Nanobody substitutions against a DUF2889 domain-containing protein

The nanobody covers a patch of strands and neighbouring loops on a bacterial DUF2889 domain-containing protein, where charged side chains surround a few hydrophobic ones. All structures and outcomes here are computed, and none has been measured experimentally.

Target sequence: MVTFQRTQVVGAEFLDEHTIRFNGIQEDHIYGMEISMKVRIDDGTILQIQGHMKRYTNFVCPQAISVLPKAVGLSLREAEWDKQVMREIGRKGCEHLAEIIIECGRCLDSAILSRDLARALKENPDLRQEEFLNSRKR

Starting nanobody: QVQLQESGGGLVQAGGSLRLSCAASGTTLDIAYYGWYRQAPGKERELVAGINSIGRTNYADSVKSRFTISRDNAKNTVYLQMNSLKPEDTAVYYCAADLENSDEGLYWGQGTQVTVSS

Structure prediction before any mutation:
């Protein structure tokens, strides 16, 4: 019998050639939280970020939403960016929100790769996906 | 529609300075972020500098210490002060803006030419 479950979901949508929006969700039996952030693809800079706490306890300060603007201008491509997010958002606000931001940020390169693969397949439907991925990854 | 109008480009000698301006109009939304990009002939458009609504800045390594981005929120205007210009800075410079609470991508100006002669 499962006595606890936690789900994290990250979705990504390209708004244009330079901009991607991440929507991240963390849900479990106690907490329900969401992050939406717009990121500049060129250098990984967070342009905008919004959060919503659907369910929380006294351990999760509602004022943690007000800390989210401190992430604006932070680059997801800088060294140790994830530690900086945990320091500025997690420890000063809410670790659950920081975890969602970090998971979204870790998906940036994969989201770009997925878009590039889809474009390559549209141009050459006979392209083997393994060959494409290996040529980019090595 | 949001409109961005660049100005301040021109011809300058190496080692000289220019100040670019970009005024945003056509929206009631605040500007969350401004960026300056540049594109040299035959090259892709590259980010040069950015600034958020509270004044936090970032710069490309190639322009650090020589270029300064700033903004005047009351005028919806962003500036790029370019000092110690080099011939390699020659490009069309574009202003880009990200509107607060917008689901759209970046808005772009028409560009202004900067030419640095040796």
């Amino acid at each position: 019998m499962v006595t606890f479950q936690r789900t994290q979901v990250v979705g990504a949508e390209f708004l244009d050639e330079h901009t991607i929006r991440f929507n991240g969700i963390q849900e479990d039996h106690i907490y329900g939280m969401e992050i939406s952030m717009k990121v500049r693809i060129d250098d990984g800079t967070i342009l905008q970020i919004q959060g919503h706490m659907k369910r929380y306890t006294n351990f999760v300060c509602p004022q943690a939403i007000s800390v989210l603007p401190k992430a604006v201008g932070l680059s997801l491509r800088e060294a140790e960016w994830d530690k900086q997010v945990m320091r500025e958002i997690g420890r000063k606000g809410c670790e659950h929100l920081a975890e969602i931001i970090i998971e979204c940020g870790r998906c940036l390169d994969s989201a770009i790769l997925s878009r590039d693969l889809a474009r390559a397949l549209k141009e050459n439907p006979d392209l083997r996906q393994e060959e494409f991925l290996n040529s980019r990854k090595r | 529609q949001v409109q961005l109008q660049e100005s301040g480009g021109g011809l300058v000698q190496a080692g000289g300075s220019l100040r670019l301006s970009c005024a945003a109009s056509g929206t009631t939304l605040d500007i969350a972020y401004y960026g300056w990009y540049r594109q040299a002939p035959g090259k892709e458009r590259e980010l040069v500098a950015g600034i958020n609504s509270i004044g936090r800045t970032n710069y490309a390594d190639s322009v650090k210490s020589r270029f300064t981005i700033s903004r005047d929120n009351a005028k919806n205007t962003v500036y790029l002060q370019m000092n110690s210009l080099k011939p390699e800075d020659t490009a069309v410079y574009y202003c880009a803006a990200d509107l607060e609470n917008s689901d759209e991508g970046l808005y772009w100006g028409q560009g202004t030419q900067v030419t640095v002669s040796s």

Numbering is sequential along each chain, without an antibody scheme. Every substitution is in the binder, and each mutant is built from and compared with the reference, the best design so far.

What happens with Y33L and L106I? In CDR1, Y33 rests against target R40 and L47, while L106 in CDR3 makes a backbone hydrogen bond to target D16. The mutant ranks worse. Its placement on the target is uncertain, but leucine may cover less surface than the aromatic ring.

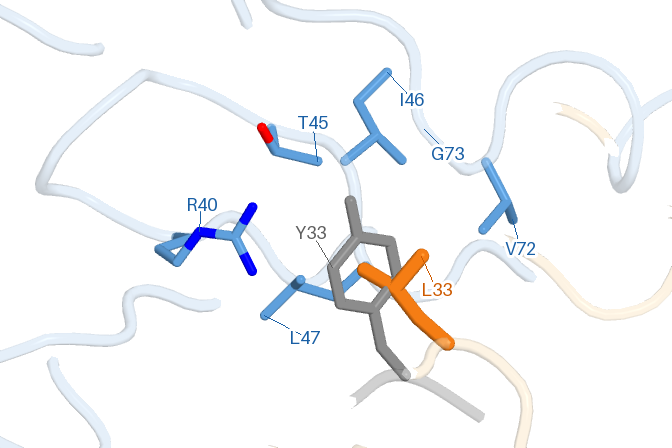
Y33L near target R40, L47 and V72, with the old side chain gray, the new one orange and target residues blue. In every panel, a dashed line is a polar contact in that particular model; the discussion ignores those that don't recur across predictions.

How do D98Y and G105S fare in CDR3? D98 forms a salt bridge with target K38, hydrogen-bonds to Q48 and lies against L47. G105 only grazes target L15, D16 and T19. The pair is expected to hurt. No reliable complex emerges, though tyrosine lacks the charge needed to pair with K38.

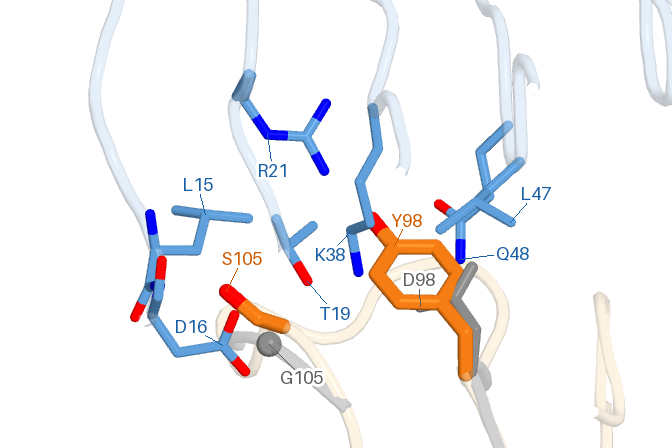
D98Y and G105S, laid onto the reference pose, near target D16, K38, L47 and Q48.

What about R56Y with E100N? R56 in CDR2 leans on target G73, and E100 in CDR3 brushes target Q48. Binding is predicted to weaken. With the mutant's position unresolved, the contacts offer no explanation.

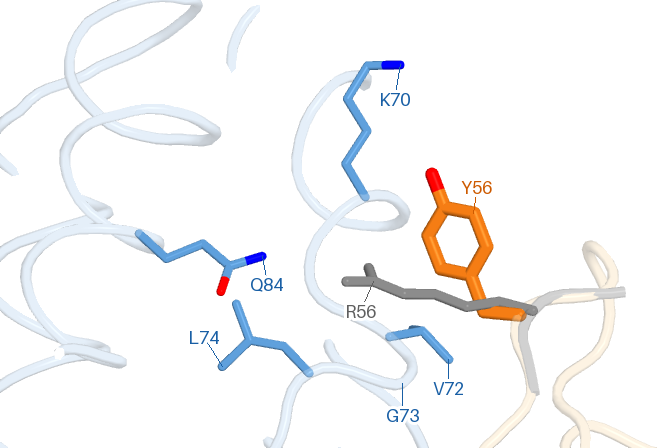
R56Y, laid onto the reference pose, near target K70, V72 and G73.

What do D98L and S102G do? They replace the binder's partner for target K38 and a CDR3 serine whose backbone bonds to target R21 and K38. This mutant ranks worse, with no dependable binding mode. Leucine cannot form a salt bridge, and glycine may loosen the loop.

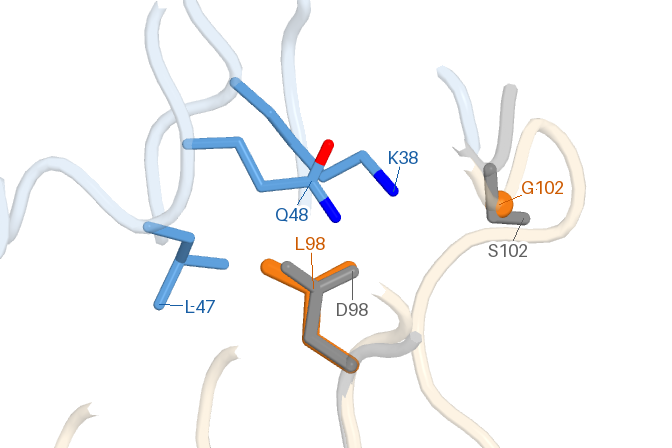
D98L and S102G, laid onto the reference pose, near target K38, L47 and Q48.

How does D98E behave alongside E104L? Both old CDR3 residues engage target K38, D98 by charge and E104 through its backbone. The substitutions are expected to hurt, and the docking is uncertain. Glutamate keeps the charge at 98, so its extra length may matter, or the cost may lie at 104.

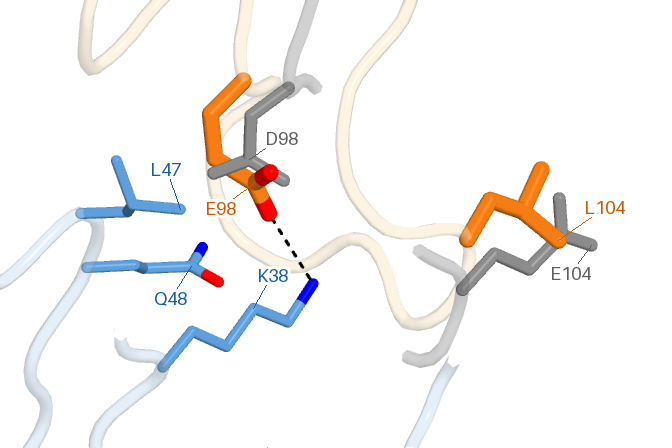
D98E and E104L near target K38, L47 and Q48.

What follows from L99W with S102G? The backbone of L99 bonds to target Q48, and that of S102 to target R21 and K38. The prediction is weaker binding, without a settled pose. A bulky tryptophan or a flexible glycine could disturb the CDR3 shape behind those bonds.

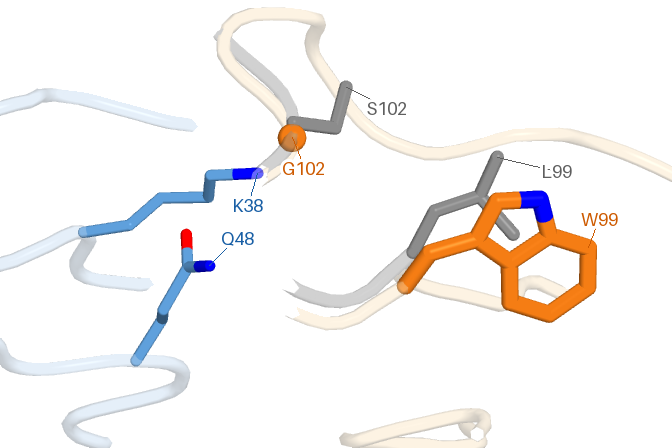
L99W and S102G near target K38 and Q48.

And D98V with N101S? Both old residues hydrogen-bond to target Q48, N101 through its backbone, and D98 also pairs with K38. The mutant ranks worse and cannot be placed reliably. Every replacement of D98 so far has lost ground, suggesting that aspartate suits the site, although none was tested alone.

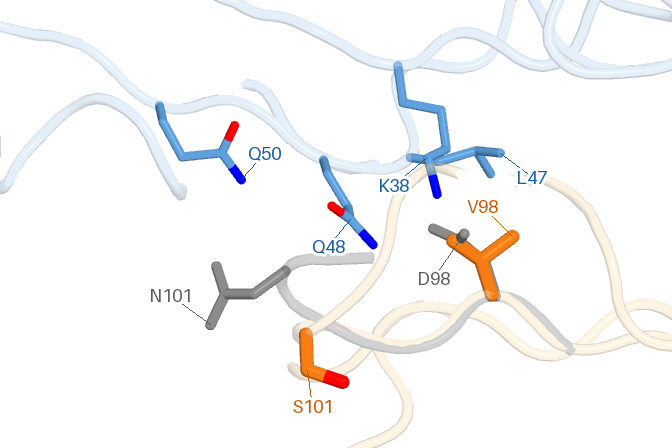
D98V and N101S, laid onto the reference pose, near target K38, Q48 and Q50.

What happens when CDR2 takes R56E and N58R? R56 touches target G73, and N58 hydrogen-bonds to target D43. The pair is predicted to strengthen binding greatly and becomes the reference. The nanobody shifts, with E56 forming a salt bridge to target K70 and R58 another to target E78. Binder Y33, Y37 and I54 gain contact with target G73, R40 and K70 respectively. Binder A32 leaves target Q48, Y37 loses its bond to target D42, and the binder's own L47 leaves target R40. Better matched charges probably favor the new position, but the credit belongs to the pair.

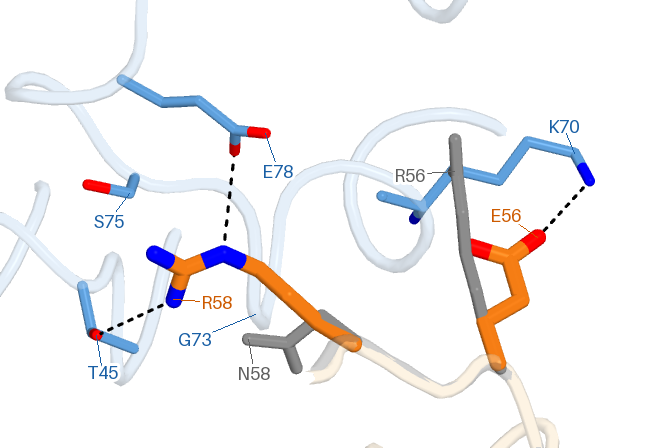
R56E and N58R near target K70, G73 and E78, with the old binder laid onto the new pose.

How do L99I and L106M compare? L99 bonds through its backbone to target Q48, and L106 now sits against target L47. The mutant ranks far worse. Its pose is unreliable, so it is only a guess that flexible methionine fits L47 less well.

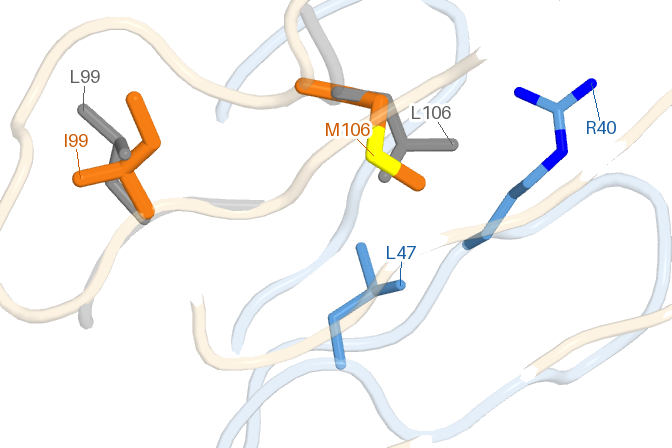
L99I and L106M, laid onto the reference pose, near target R40 and L47.

What is the effect of A32Y and R58G? A32 in CDR1 lightly touches target L47 and V72, while R58 pairs with target E78. The combination is expected to hurt badly, and no trustworthy complex forms. Glycine removes the arginine's reach and charge, and tyrosine may be too large at 32.

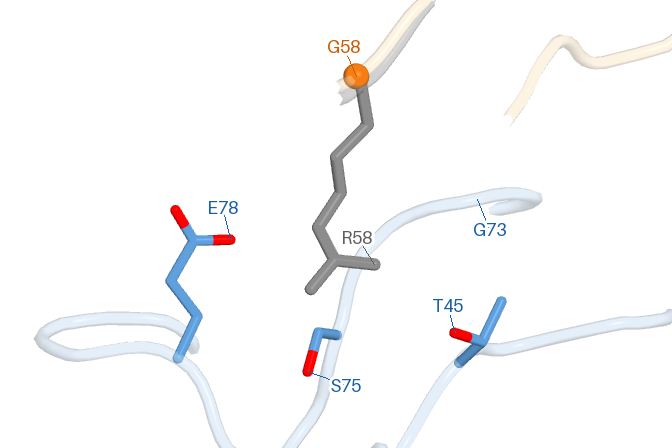
R58G, laid onto the reference pose, near target G73, S75 and E78.

What about N52G with D98E? N52 in CDR2 lies against target V72 and hydrogen-bonds to its backbone, and D98 still engages target K38, L47 and Q48. Predicted binding is much weaker. The placement is uncertain, but glycine cannot supply asparagine's side-chain bond, and glutamate may again be too long.

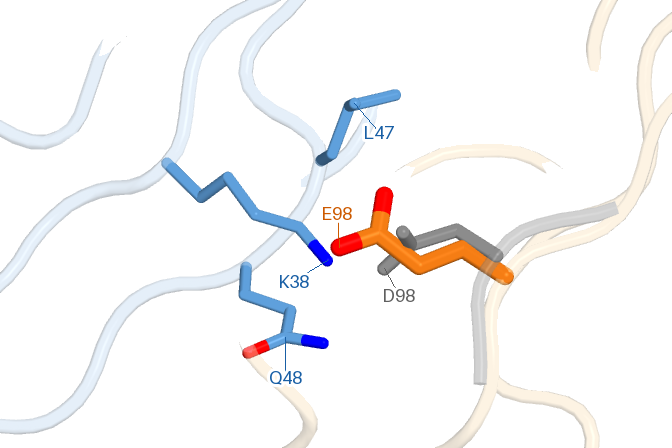
D98E, laid onto the reference pose, near target K38, L47 and Q48.

How does Y33F fare with E104R? Y33 covers target T45, L47, V72 and G73, and the backbone of E104 bonds to target K38. This mutant ranks better and is carried forward. F33 and R104 keep those contacts, while binder R58 loses its salt bridge to target E78. Dropping the hydroxyl may suit this largely nonpolar patch, but the contacts do not show which substitution helps.

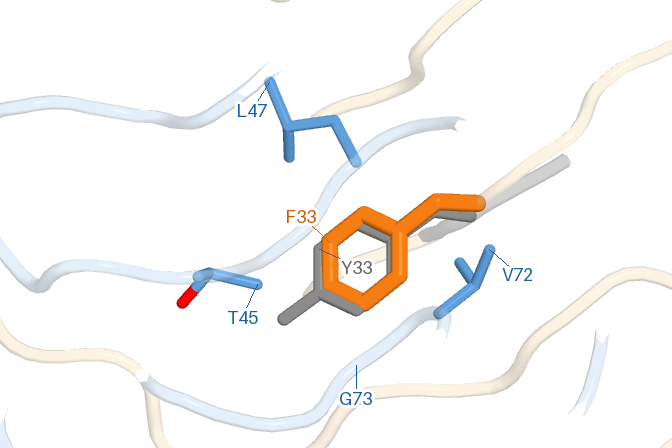
Y33F near target T45, L47, V72 and G73.

What do I54Q and S102Q bring? I54 in CDR2 rests on target P69 and K70, and the S102 backbone bonds to target R21 and K38. They are predicted to weaken binding sharply. Q54 keeps only P69, and Q102 only K38. Binder F33 loses target T45 and G73, and N52 its bond to target V72, despite new contacts from A32 and CDR3 elsewhere. A polar residue at 54 may unsettle the neighbouring packing.

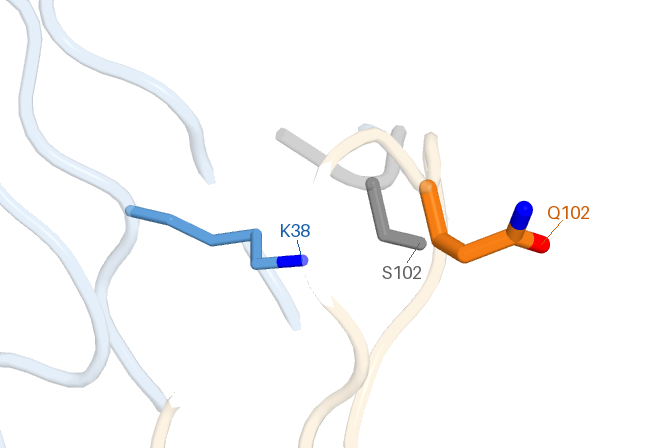
S102Q beside target K38.

What happens with S53N and L99M? S53 in CDR2 skims target P69, and L99 makes its backbone bond to target Q48. The mutant ranks worse. N53 has no lasting contact, M99 keeps the bond, and binder D98 gains packing against Q48. These small differences do not explain the result.

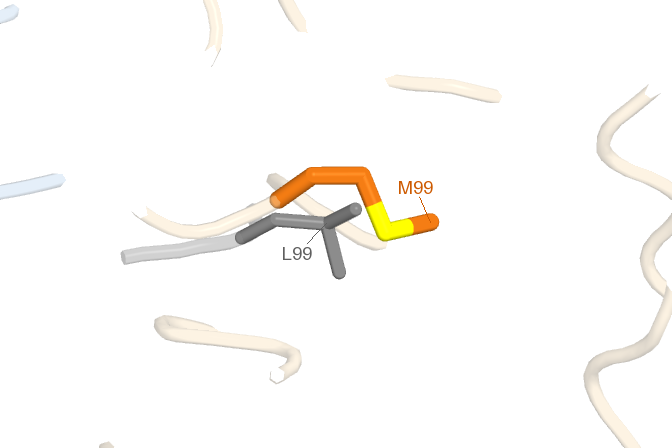
L99M, with no target residue close enough to be drawn.

How does R58N, a return to the starting residue, fare with L99I? R58 now lies across target G73 and L74 and hydrogen-bonds to the backbone of K70 and V72, while L99 bonds to target Q48. The pair is expected to hurt considerably. I99 keeps its bond, but N58 turns to target R40 and D43. The nanobody shifts, regaining starting contacts such as binder Y37 with target H18 and D42, and binder N52 loses its bond to target P69. Arginine at 58 thus seems to help hold the newer pose.

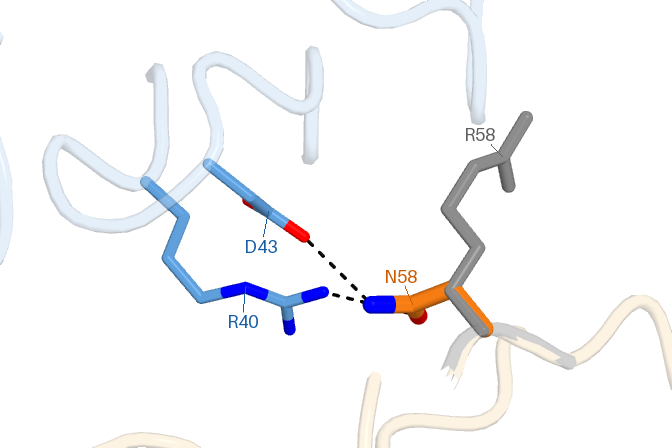
R58N near target R40 and D43, with the old binder laid onto the new pose.

What about L29N with L99I? L29 in CDR1 has no stable target contact, and L99 bonds to target Q48 through its backbone. The mutant is predicted to strengthen binding and becomes the reference. N29 also stays clear, and I99 keeps the bond. Binder A32 regains target Q48, while Y37 and S102 lose bonds to target D43 and R21 respectively. The contacts leave the gain unexplained, but since I99 is tolerated here, its partners may account for the earlier losses.

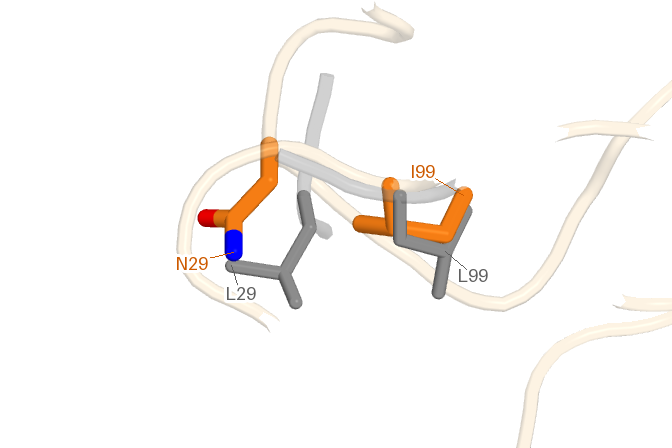
L29N and L99I, with no target residue close enough to be drawn.

What comes of F33I and E56D? F33 spans target T45, L47, V72 and G73. E56 lies against target K70 and forms a salt bridge with it, though the like-charged E88 is nearby. The mutant ranks far worse. The pose moves, I33 touches only L47, and D56 has no persistent contact. Binder A32 and R58 also lose target Q48 and L74 respectively. Both replacements probably lack the reach of the originals.

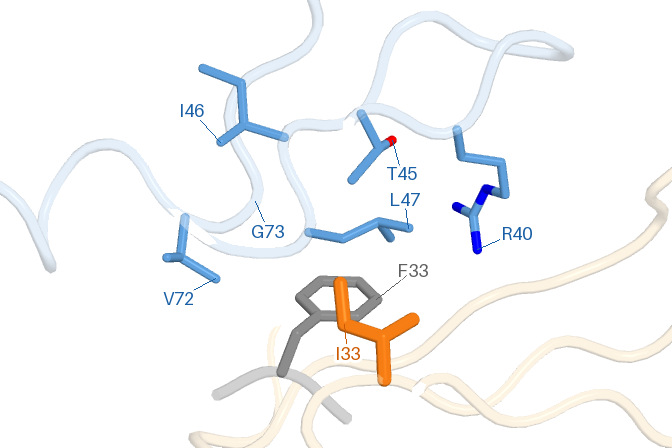
F33I near target T45, L47, V72 and G73.

The best design carries L29N, Y33F, R56E, N58R, L99I and E104R. It ranks far better than the start, and its interface is predicted with confidence.

Final nanobody: QVQLQESGGGLVQAGGSLRLSCAASGTTNDIAFYGWYRQAPGKERELVAGINSIGETRYADSVKSRFTISRDNAKNTVYLQMNSLKPEDTAVYYCAADIENSDRGLYWGQGTQVTVSS

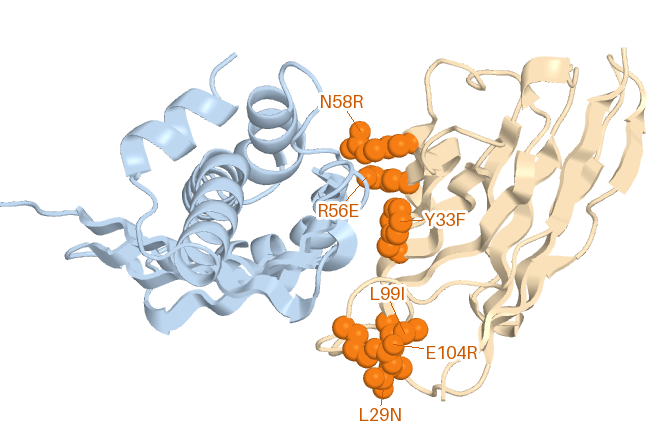
The final complex, with the target pale blue, the binder pale orange and side chains that differ from the start as orange spheres.

What does this target want from a binder? The predictions favor an aromatic ring at binder position 33, best seen with phenylalanine, over target T45, L47, V72 and G73. In CDR2, they favor glutamate at 56 to reach target K70 and arginine at 58 along target G73 and L74, the pair behind the largest predicted gain. Beside them, N52 bonds to the target backbone at P69 and V72, and hydrophobic I54 covers P69 and K70.

In CDR3, the predictions favor aspartate at 98, meeting target K38, L47 and Q48. The backbone at binder 99, 101, 102 and 104 bonds to target Q48 or K38, so loop shape probably matters there. Binder D103 pairs with target R21, L106 touches target L47, and framework Y37 and W108 rest on target R40.

The predictions argue against aliphatic residues at 33, shorter side chains at 56 or 58, replacing D98, and glycine at 52 or 102. Because every mutant carries two substitutions, these preferences for single positions remain inferences.